The target is a GGDEF domain-containing protein from Alphaproteobacteria.

Target sequence: MTHVLAHMEGLTTPSLIVLHLVNADDIRRRLGRNALDGVLIHVSSVIDTILEPTDVAGSLGGNDFGLIQLVSDLTLAQNKAKDLVQAIAAAPFQWQGKITPLETMAGVATLATTETPEAALIAADKDLISGPGFISGEDETP

Starting binder sequence: MDVEEEAVNFMQKIFETRFERESGKPPERPSFEPREEGDSEFYEFYFEVDGEEFRFFIFRKKN

The two are predicted to dock like this:
């Protein structure tokens, strides 16, 4: 990572995107652990359909996924995160014949050549929480 | 190690850092099983905490 990042010119930089499955706890509670495991596989397959050749993706445990774009910038990362959120929403998961909607939100961070995994996570998590897509998921009635 | 392997390792370190922060324990990695499906390489990792097995995936396009 560091050696490759050092060769990037100021026009591009690698990025980290963190995707958070907003309704994962609801899915686990209503449909069980096996359904949530199925969601993990389903979301991974959706991410795989829009990977660029130099991208690396993965599950981060819990309800989150990560994507590293080796050739990126802040705008490209934000656009990719938006595309991922939209792609997952457009590909609903089915479990035992029932359509289960998926809600994700994303945070992004660009990476410096010396960025540590901890610093990258902190930056992406901050962006996720403060981003326009952050929703508690609670329903308020008047 | 080539650039793709460095990216996979960085993703793994992100997972390990996050897991340790949330659980208070570093993960133990008992195995690593690469496989290829279509255009993609998949890296499946699993480890145990208190007798329960956990898995995560890392994947990328093949060259």
């Amino acid at each position: 990572m560091t050696h490759v990042l050092a060769h990037m010119e100021g026009l591009t930089t690698p990025s980290l995107i963190v995707l958070h499955l907003v309704n994962a706890d609801d899915i686990r509670r209503r449909l069980g652990r096996n359904a949530l495991d199925g969601v993990l596989i389903h979301v991974s397959s959706v991410i795989d359909t829009i990977l660029e050749p130099t991208d690396v993706a993965g599950s981060l445990g819990g309800n989150d996924f990560g994507l590293i774009q080796l050739v990126s910038d802040l705008t490209l990362a934000q656009n990719k995160a938006k595309d991922l959120v939209q792609a997952i929403a457009a590909a609903p998961f089915q479990w035992q014949g029932k359509i289960t909607p998926l809600e994700t939100m994303a945070g992004v961070a660009t990476l410096a050549t010396t960025e540590t995994p901890e610093a990258a996570l902190i930056a992406a998590d901050k962006d996720l929480i403060s981003g326009p897509g952050f929703i508690s998921g609670e329903d308020e009635t008047p | 190690m080539d650039v793709e392997e460095e990216a996979v390792n960085f993703m793994q370190k992100i997972f390990e850092t996050r897991f340790e922060r949330e659980s208070g324990k570093p993960p133990e990695r008992p195995s690593f099983e690469p496989r290829e499906e279509g255009d993609s390489e998949f890296y499946e990792f699993y480890f145990e905490v208190d007798g329960e097995e956990f898995r995560f995936f890392i994947f990328r396009k093949k060259n």

All structures and outcomes described here are computed predictions that no measurement has verified.

## Trial 1

Does the E4→K + R18→K + S40→T variant bind less well than the starting binder?

Prediction: No, it binds better. On the binder's helix, E4 has no steady contact, whereas K4 hydrogen-bonds to the backbone of target P53. K18 keeps the salt bridge to target D64 and adds packing against L60. On the second strand, T40 keeps the hydrogen bond to target D48 and also packs against it. Any of these may help, and all three carry forward in the current lead.

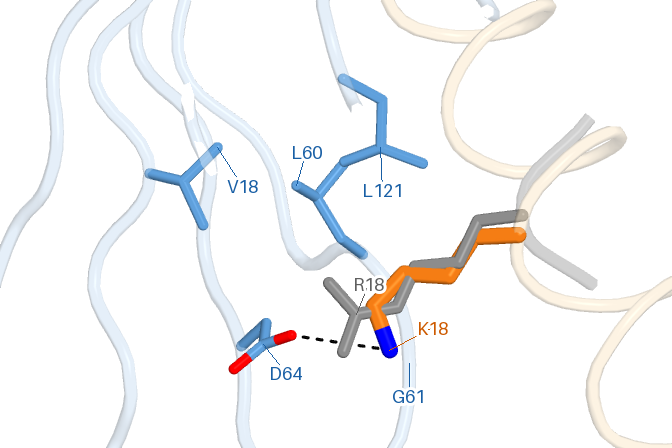
R18→K, with the old side chain gray, the new one orange, and target residues including L60, D64 and L121 blue. Each close-up shows one of several predicted models, with close polar atoms joined by dashes; some don't hold up in repeat predictions, and the text doesn't count them.

## Trial 2

How would you characterise the outcome of E52→Q + I58→L?

Prediction: Impaired binding. Before and after, these third-strand positions only graze the target, 52 at R33 and 58 at V56, A57 and G58. Binder M11 loses target A57 while binder R21 gains target L121, leaving no clear explanation.

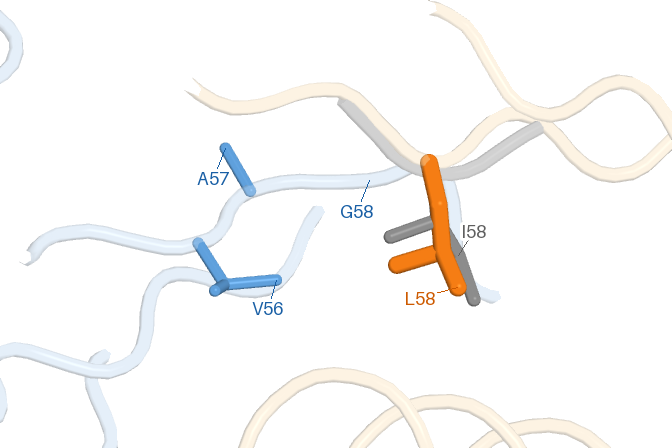
I58→L beside target V56, A57 and G58.

## Trial 3

Suppose F56→L + F57→Y is introduced. What happens to binding?

Prediction: It probably weakens. Binder L56 still rests against target S59. Y57 keeps the backbone pairing with S59 but loses a further hydrogen bond to it, along with packing against target S44. The added hydroxyl may fit poorly, though neither mutation is tested alone.

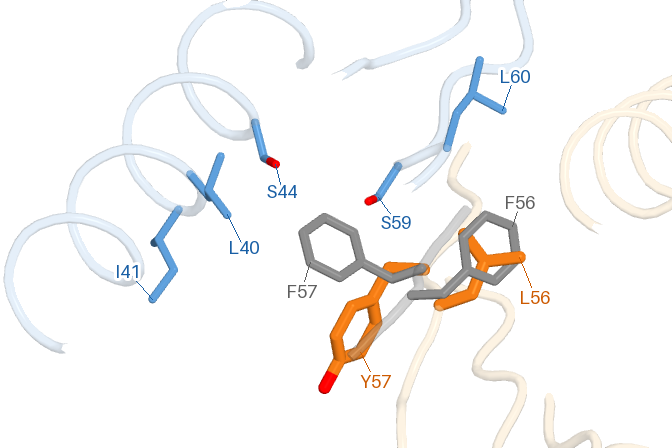
F56→L + F57→Y near target S44 and S59.

## Trial 4

How does I14→W + I58→K stack up against the current lead on binding?

Prediction: Far behind it. The binder can no longer be placed reliably on the target. Its helix residue I14 normally nestles among target L16, L60 and P117, where tryptophan may be too bulky, but the new charge at 58 could also contribute.

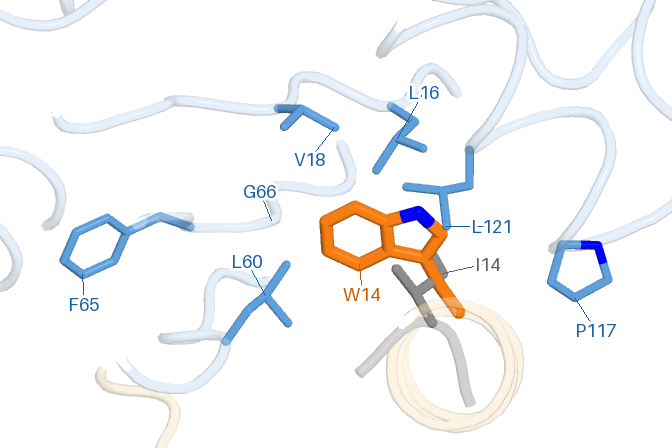
I14→W with target L16, L60, P117 and L121.

## Trial 5

Before you order R55→E + F56→T, ask: does it hurt binding?

Prediction: No, it helps. On the binder's third strand, T56 replaces ring packing against target S59 with hydrogen bonds to that serine's side chain and backbone. E55 gives up faint contact with target I41 and S59. Either the polar pairing or the charge reversal could be responsible, and both mutations join the current lead.

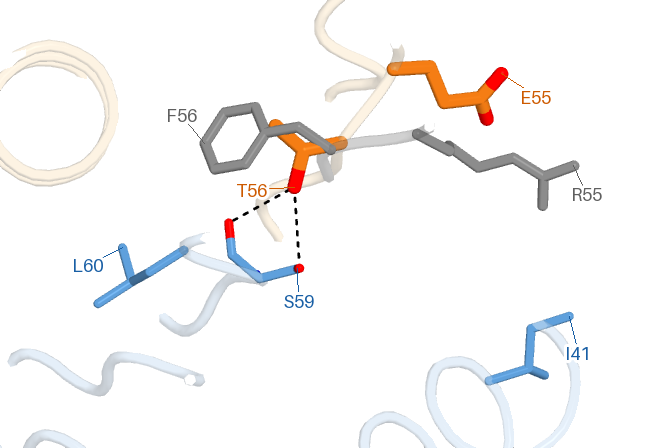
R55→E + F56→T near target I41, S59 and L60.

## Trial 6

Is V3→P + M11→L + T56→M likely to harm binding?

Prediction: Yes, it is likely harmful. Binder P3 only brushes target L70, where valine sat snugly. L11 trades target L67 for L60, and M56 packs against target S59 without threonine's hydrogen bonds. Proline may also disturb the start of the helix, but these effects cannot be separated here.

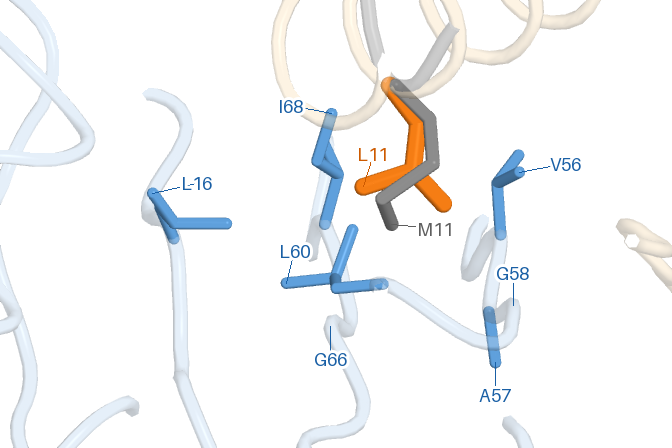
M11→L among target V56, A57, L60, G66 and I68.

## Trial 7

Does the T17→I + F57→L variant bind less well than the current lead?

Prediction: Yes, less well. Binder I17 adds target P117 to its contact with E118. L57 keeps its backbone pairing but stops packing against target S44 and S59, and binder K18 and R21 both lose target L121. Together, the losses may outweigh the gain.

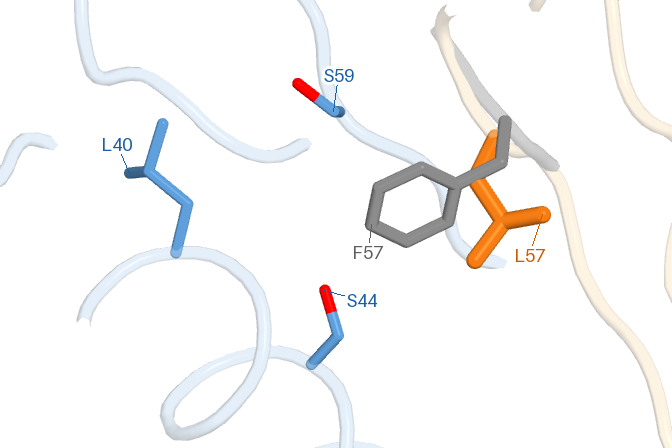
F57→L near target L40, S44 and S59.

## Trial 8

What binding outcome do you expect from R21→F + F59→V?

Prediction: Impaired binding. Binder F59 fills a pocket formed by target S44, I47, D48, L51, A57 and G58. The smaller valine retains only the backbone hydrogen bond to A57. On the helix, F21 gains contact with target E118 and I122 but forfeits the salt bridge to D125. The emptied pocket is a plausible cause, though not an isolated one.

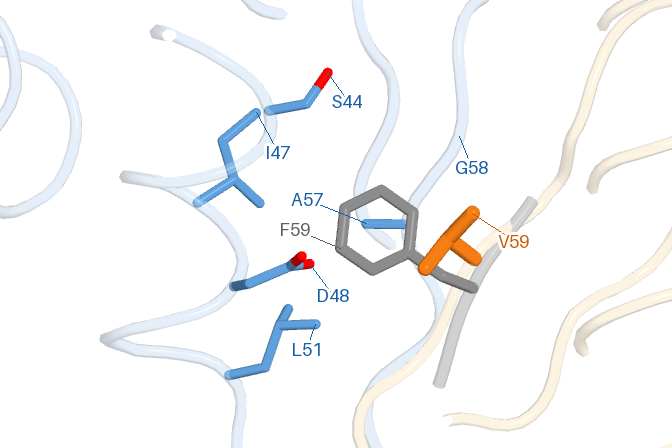
F59→V with target S44, I47, D48 and L51.

## Trial 9

What happens to binding if the binder takes on P34→I + I58→V?

Prediction: It likely improves. Position 34, on the first strand, makes no lasting contact either way, and 58 still only skims target V56, A57 and G58, so direct contacts do not explain the gain. Binder E22 no longer sits near target D64, perhaps easing repulsion, although T56 loses hydrogen bonding to target S59. Both mutations carry forward.

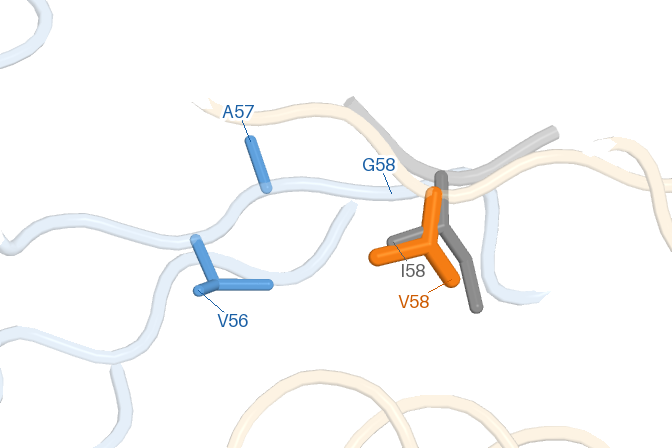
I58→V beside target V56, A57 and G58.

## Trial 10

Where does T56→H + F57→S stand against the current lead on binding?

Prediction: Roughly level. Binder S57 loses the ring's packing against target S44 and S59, but its backbone and H56 each gain hydrogen bonding to S59, which may compensate. The ring at 57 thus appears dispensable in this combination. The current lead stays.

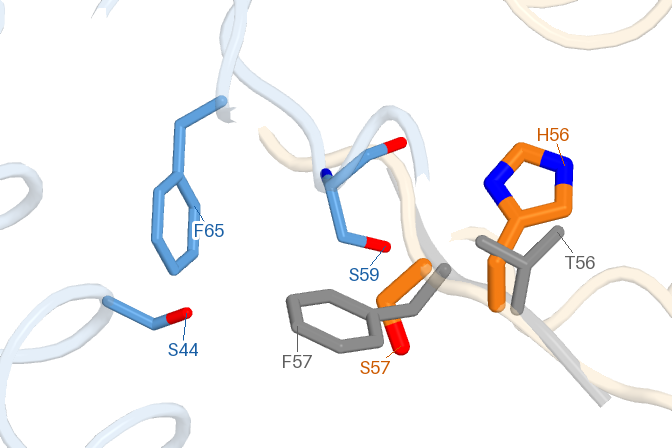
T56→H + F57→S near target S44, S59 and F65.

## Trial 11

If A7→W + V8→W goes on the order sheet, does binding suffer?

Prediction: Yes, severely. Both small helix residues normally lie against target V56. W7 instead contacts target P14, I68, L70 and L111, while W8 finds no stable partner. This closely fitted stretch probably lacks room for the pair of large rings.

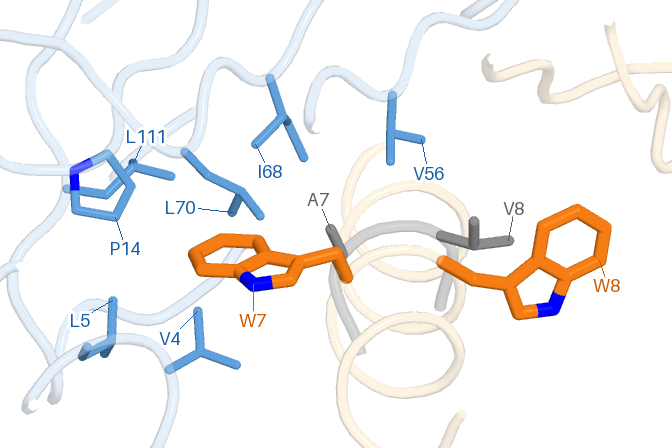
A7→W + V8→W with target P14, V56, I68, L70 and L111.

## Trial 12

Is I14→V + T56→L likely to be harmful to binding?

Prediction: Yes, likely harmful. Binder V14 keeps target L60 and P117 but no longer reaches L16 or L121, while L56 settles against target S59. The shorter valine may underfill its hydrophobic site, though L56 could share the blame.

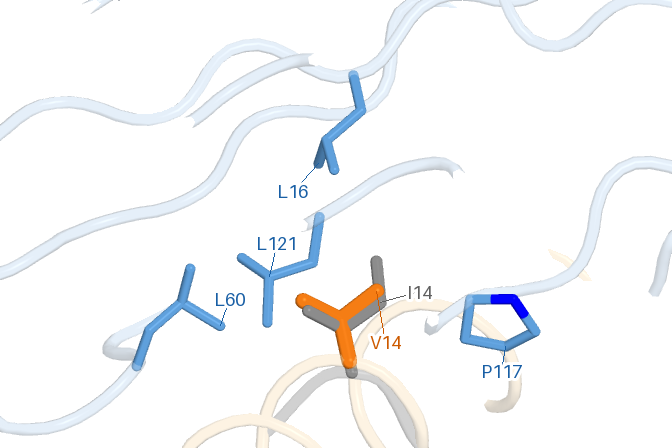
I14→V among target L16, L60, P117 and L121.

## Trial 13

Does the T17→K + F59→V + K61→D variant bind less well than the current lead?

Prediction: Yes, far less well. Binder K17 still touches target E118, but V59 loses both the pocket and the backbone bond to target A57, contacting only V56. D61 loses lysine's salt bridge and hydrogen bond to target D48, plus packing against L51 and P53. Binder T40 also loses its hydrogen bond to D48. An empty pocket and an acid near D48 probably loosen this end of the strand together.

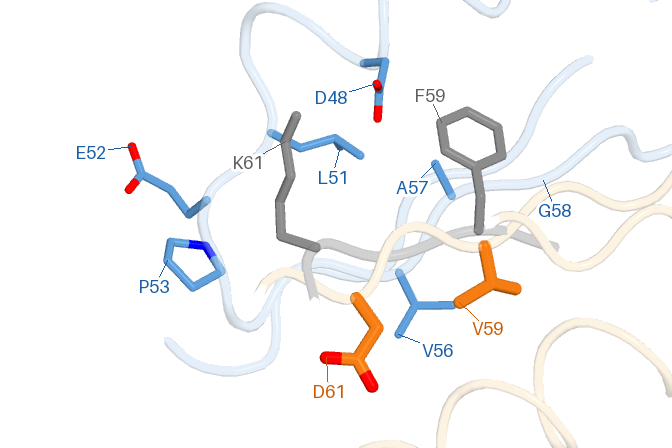
F59→V + K61→D near target D48, L51, P53 and V56.

## Trial 14

How would you describe the binding outcome of P30→T + T56→M?

Prediction: Improved binding. Binder position 30, on the first strand, has no steady contact before or after, and M56, like threonine, just grazes target S59. The benefit may be indirect: binder F57 regains a hydrogen bond from its backbone to S59, and M11 trades target V56 for L60. Both mutations enter the current lead.

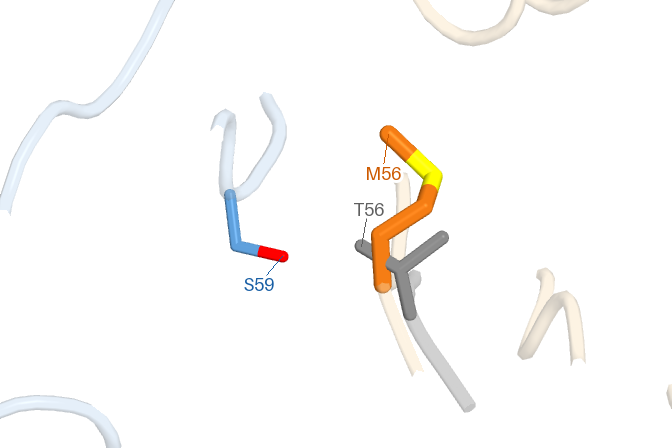
T56→M beside target S59.

## Trial 15

Suppose M11→L + R35→Y is introduced. How does binding respond?

Prediction: Probably with little change. Binder L11 keeps target A57, G66 and I68, exchanging L60 and L67 for V56, which suggests that a similarly sized hydrophobic residue can serve. First-strand position 35 still makes no lasting contact. Neither mutation is kept.

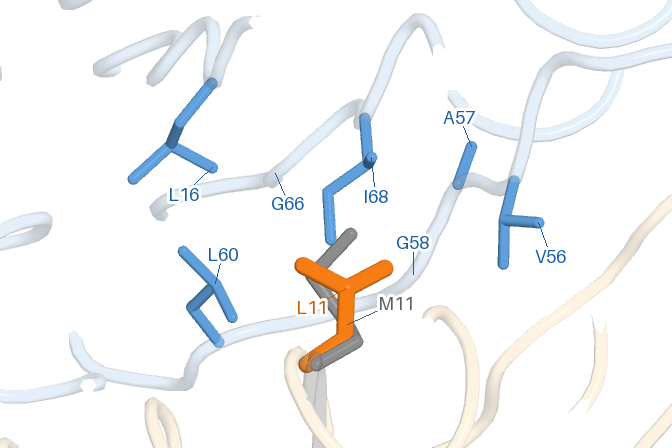
M11→L with target V56, A57, G66 and I68.

## Trial 16

How does T17→I + R35→Y compare with the current lead on binding?

Prediction: About level. Binder I17 lies against target P117 as well as E118, while Y35 finds no partner. The added hydrophobic contact brings no evident benefit, and the current lead stays.

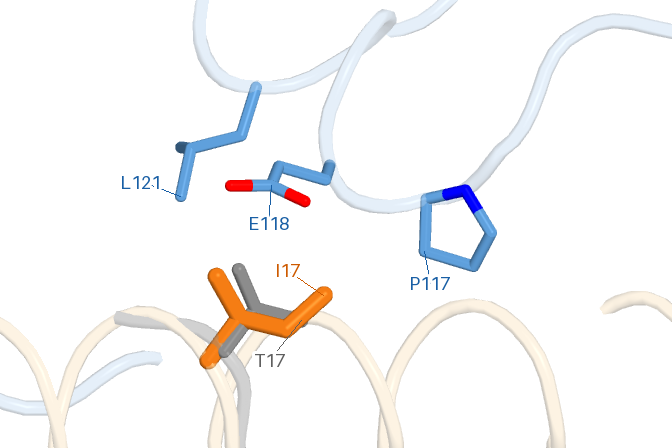
T17→I near target P117, E118 and L121.

## Trial 17

Before ordering T17→I + R60→Y, should you expect it to hurt binding?

Prediction: No, it is essentially neutral. Binder I17 again adds target P117. On the third strand, Y60 leans on target V56 just as arginine does, suggesting that this contact needs no charge. Neither mutation carries forward.

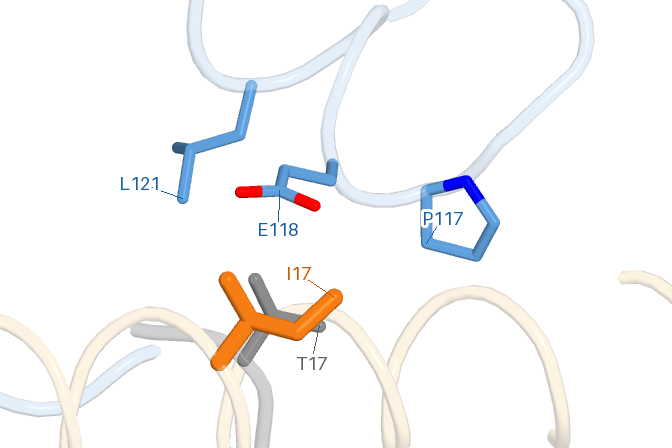
T17→I alongside target P117, E118 and L121.

## Trial 18

Is A7→V + K18→L likely to damage binding?

Prediction: Yes, it likely does. Binder L18 still touches target D64 and L121 but loses the salt bridge to D64, the hydrogen bond to G61's backbone and packing against L60. V7 loses target L70, and nearby binder K4 and F10 shed contacts too. Both the missing charge and crowding at 7 may matter.

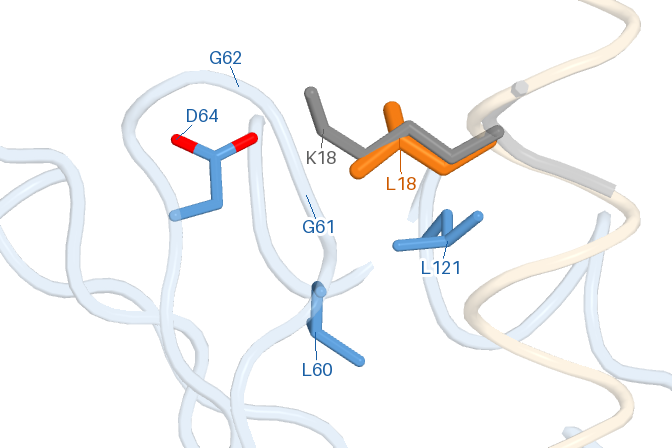
K18→L with target L60, G61, D64 and L121.

## What this target wants

The best design comes from trial 14 and is predicted to bind far better than the starting binder. It carries E4→K + R18→K + P30→T + P34→I + S40→T + R55→E + F56→M + I58→V.

Final sequence: MDVKEEAVNFMQKIFETKFERESGKPPERTSFEIREEGDTEFYEFYFEVDGEEFEMFVFRKKN

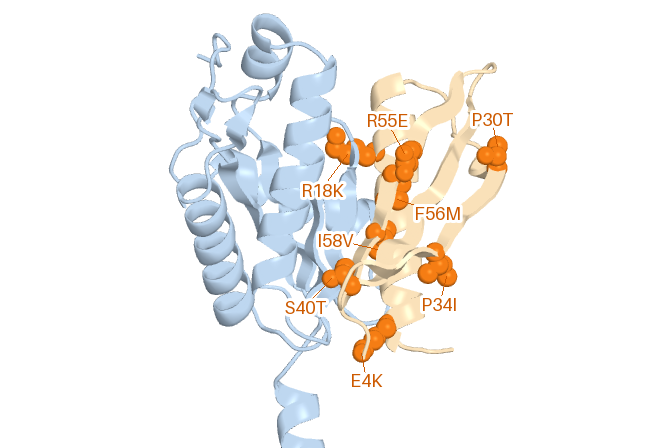
The final complex, with the target pale blue, the binder pale orange and side chains that differ from the start as orange spheres.

The predictions favor a closely fitted helix beside a strand that pairs with the backbone of target A57 and S59. Because the mutations come in groups, each position's preference is an inference.

On the binder's helix, they favor small residues at 7 and 8, methionine or leucine at 11, and isoleucine at 14, with the unchanged F10 covering target I68, P117 and A120. Lysines add polar contacts, from 4 to target P53 and from 18 to target D64 and G61.

On the strands, they favor F59 in the pocket by target I47 and L51, with K61 and T40 engaging target D48. Binder position 57 accepts phenylalanine, or serine alongside H56, while 56 shows no simple preference. Some gains accompany mutations with little or no target contact.

The changes to avoid, according to these predictions, are tryptophans in the helix's contact face, valine at 14 or 59, and loss of the positive charges at 18 and 61.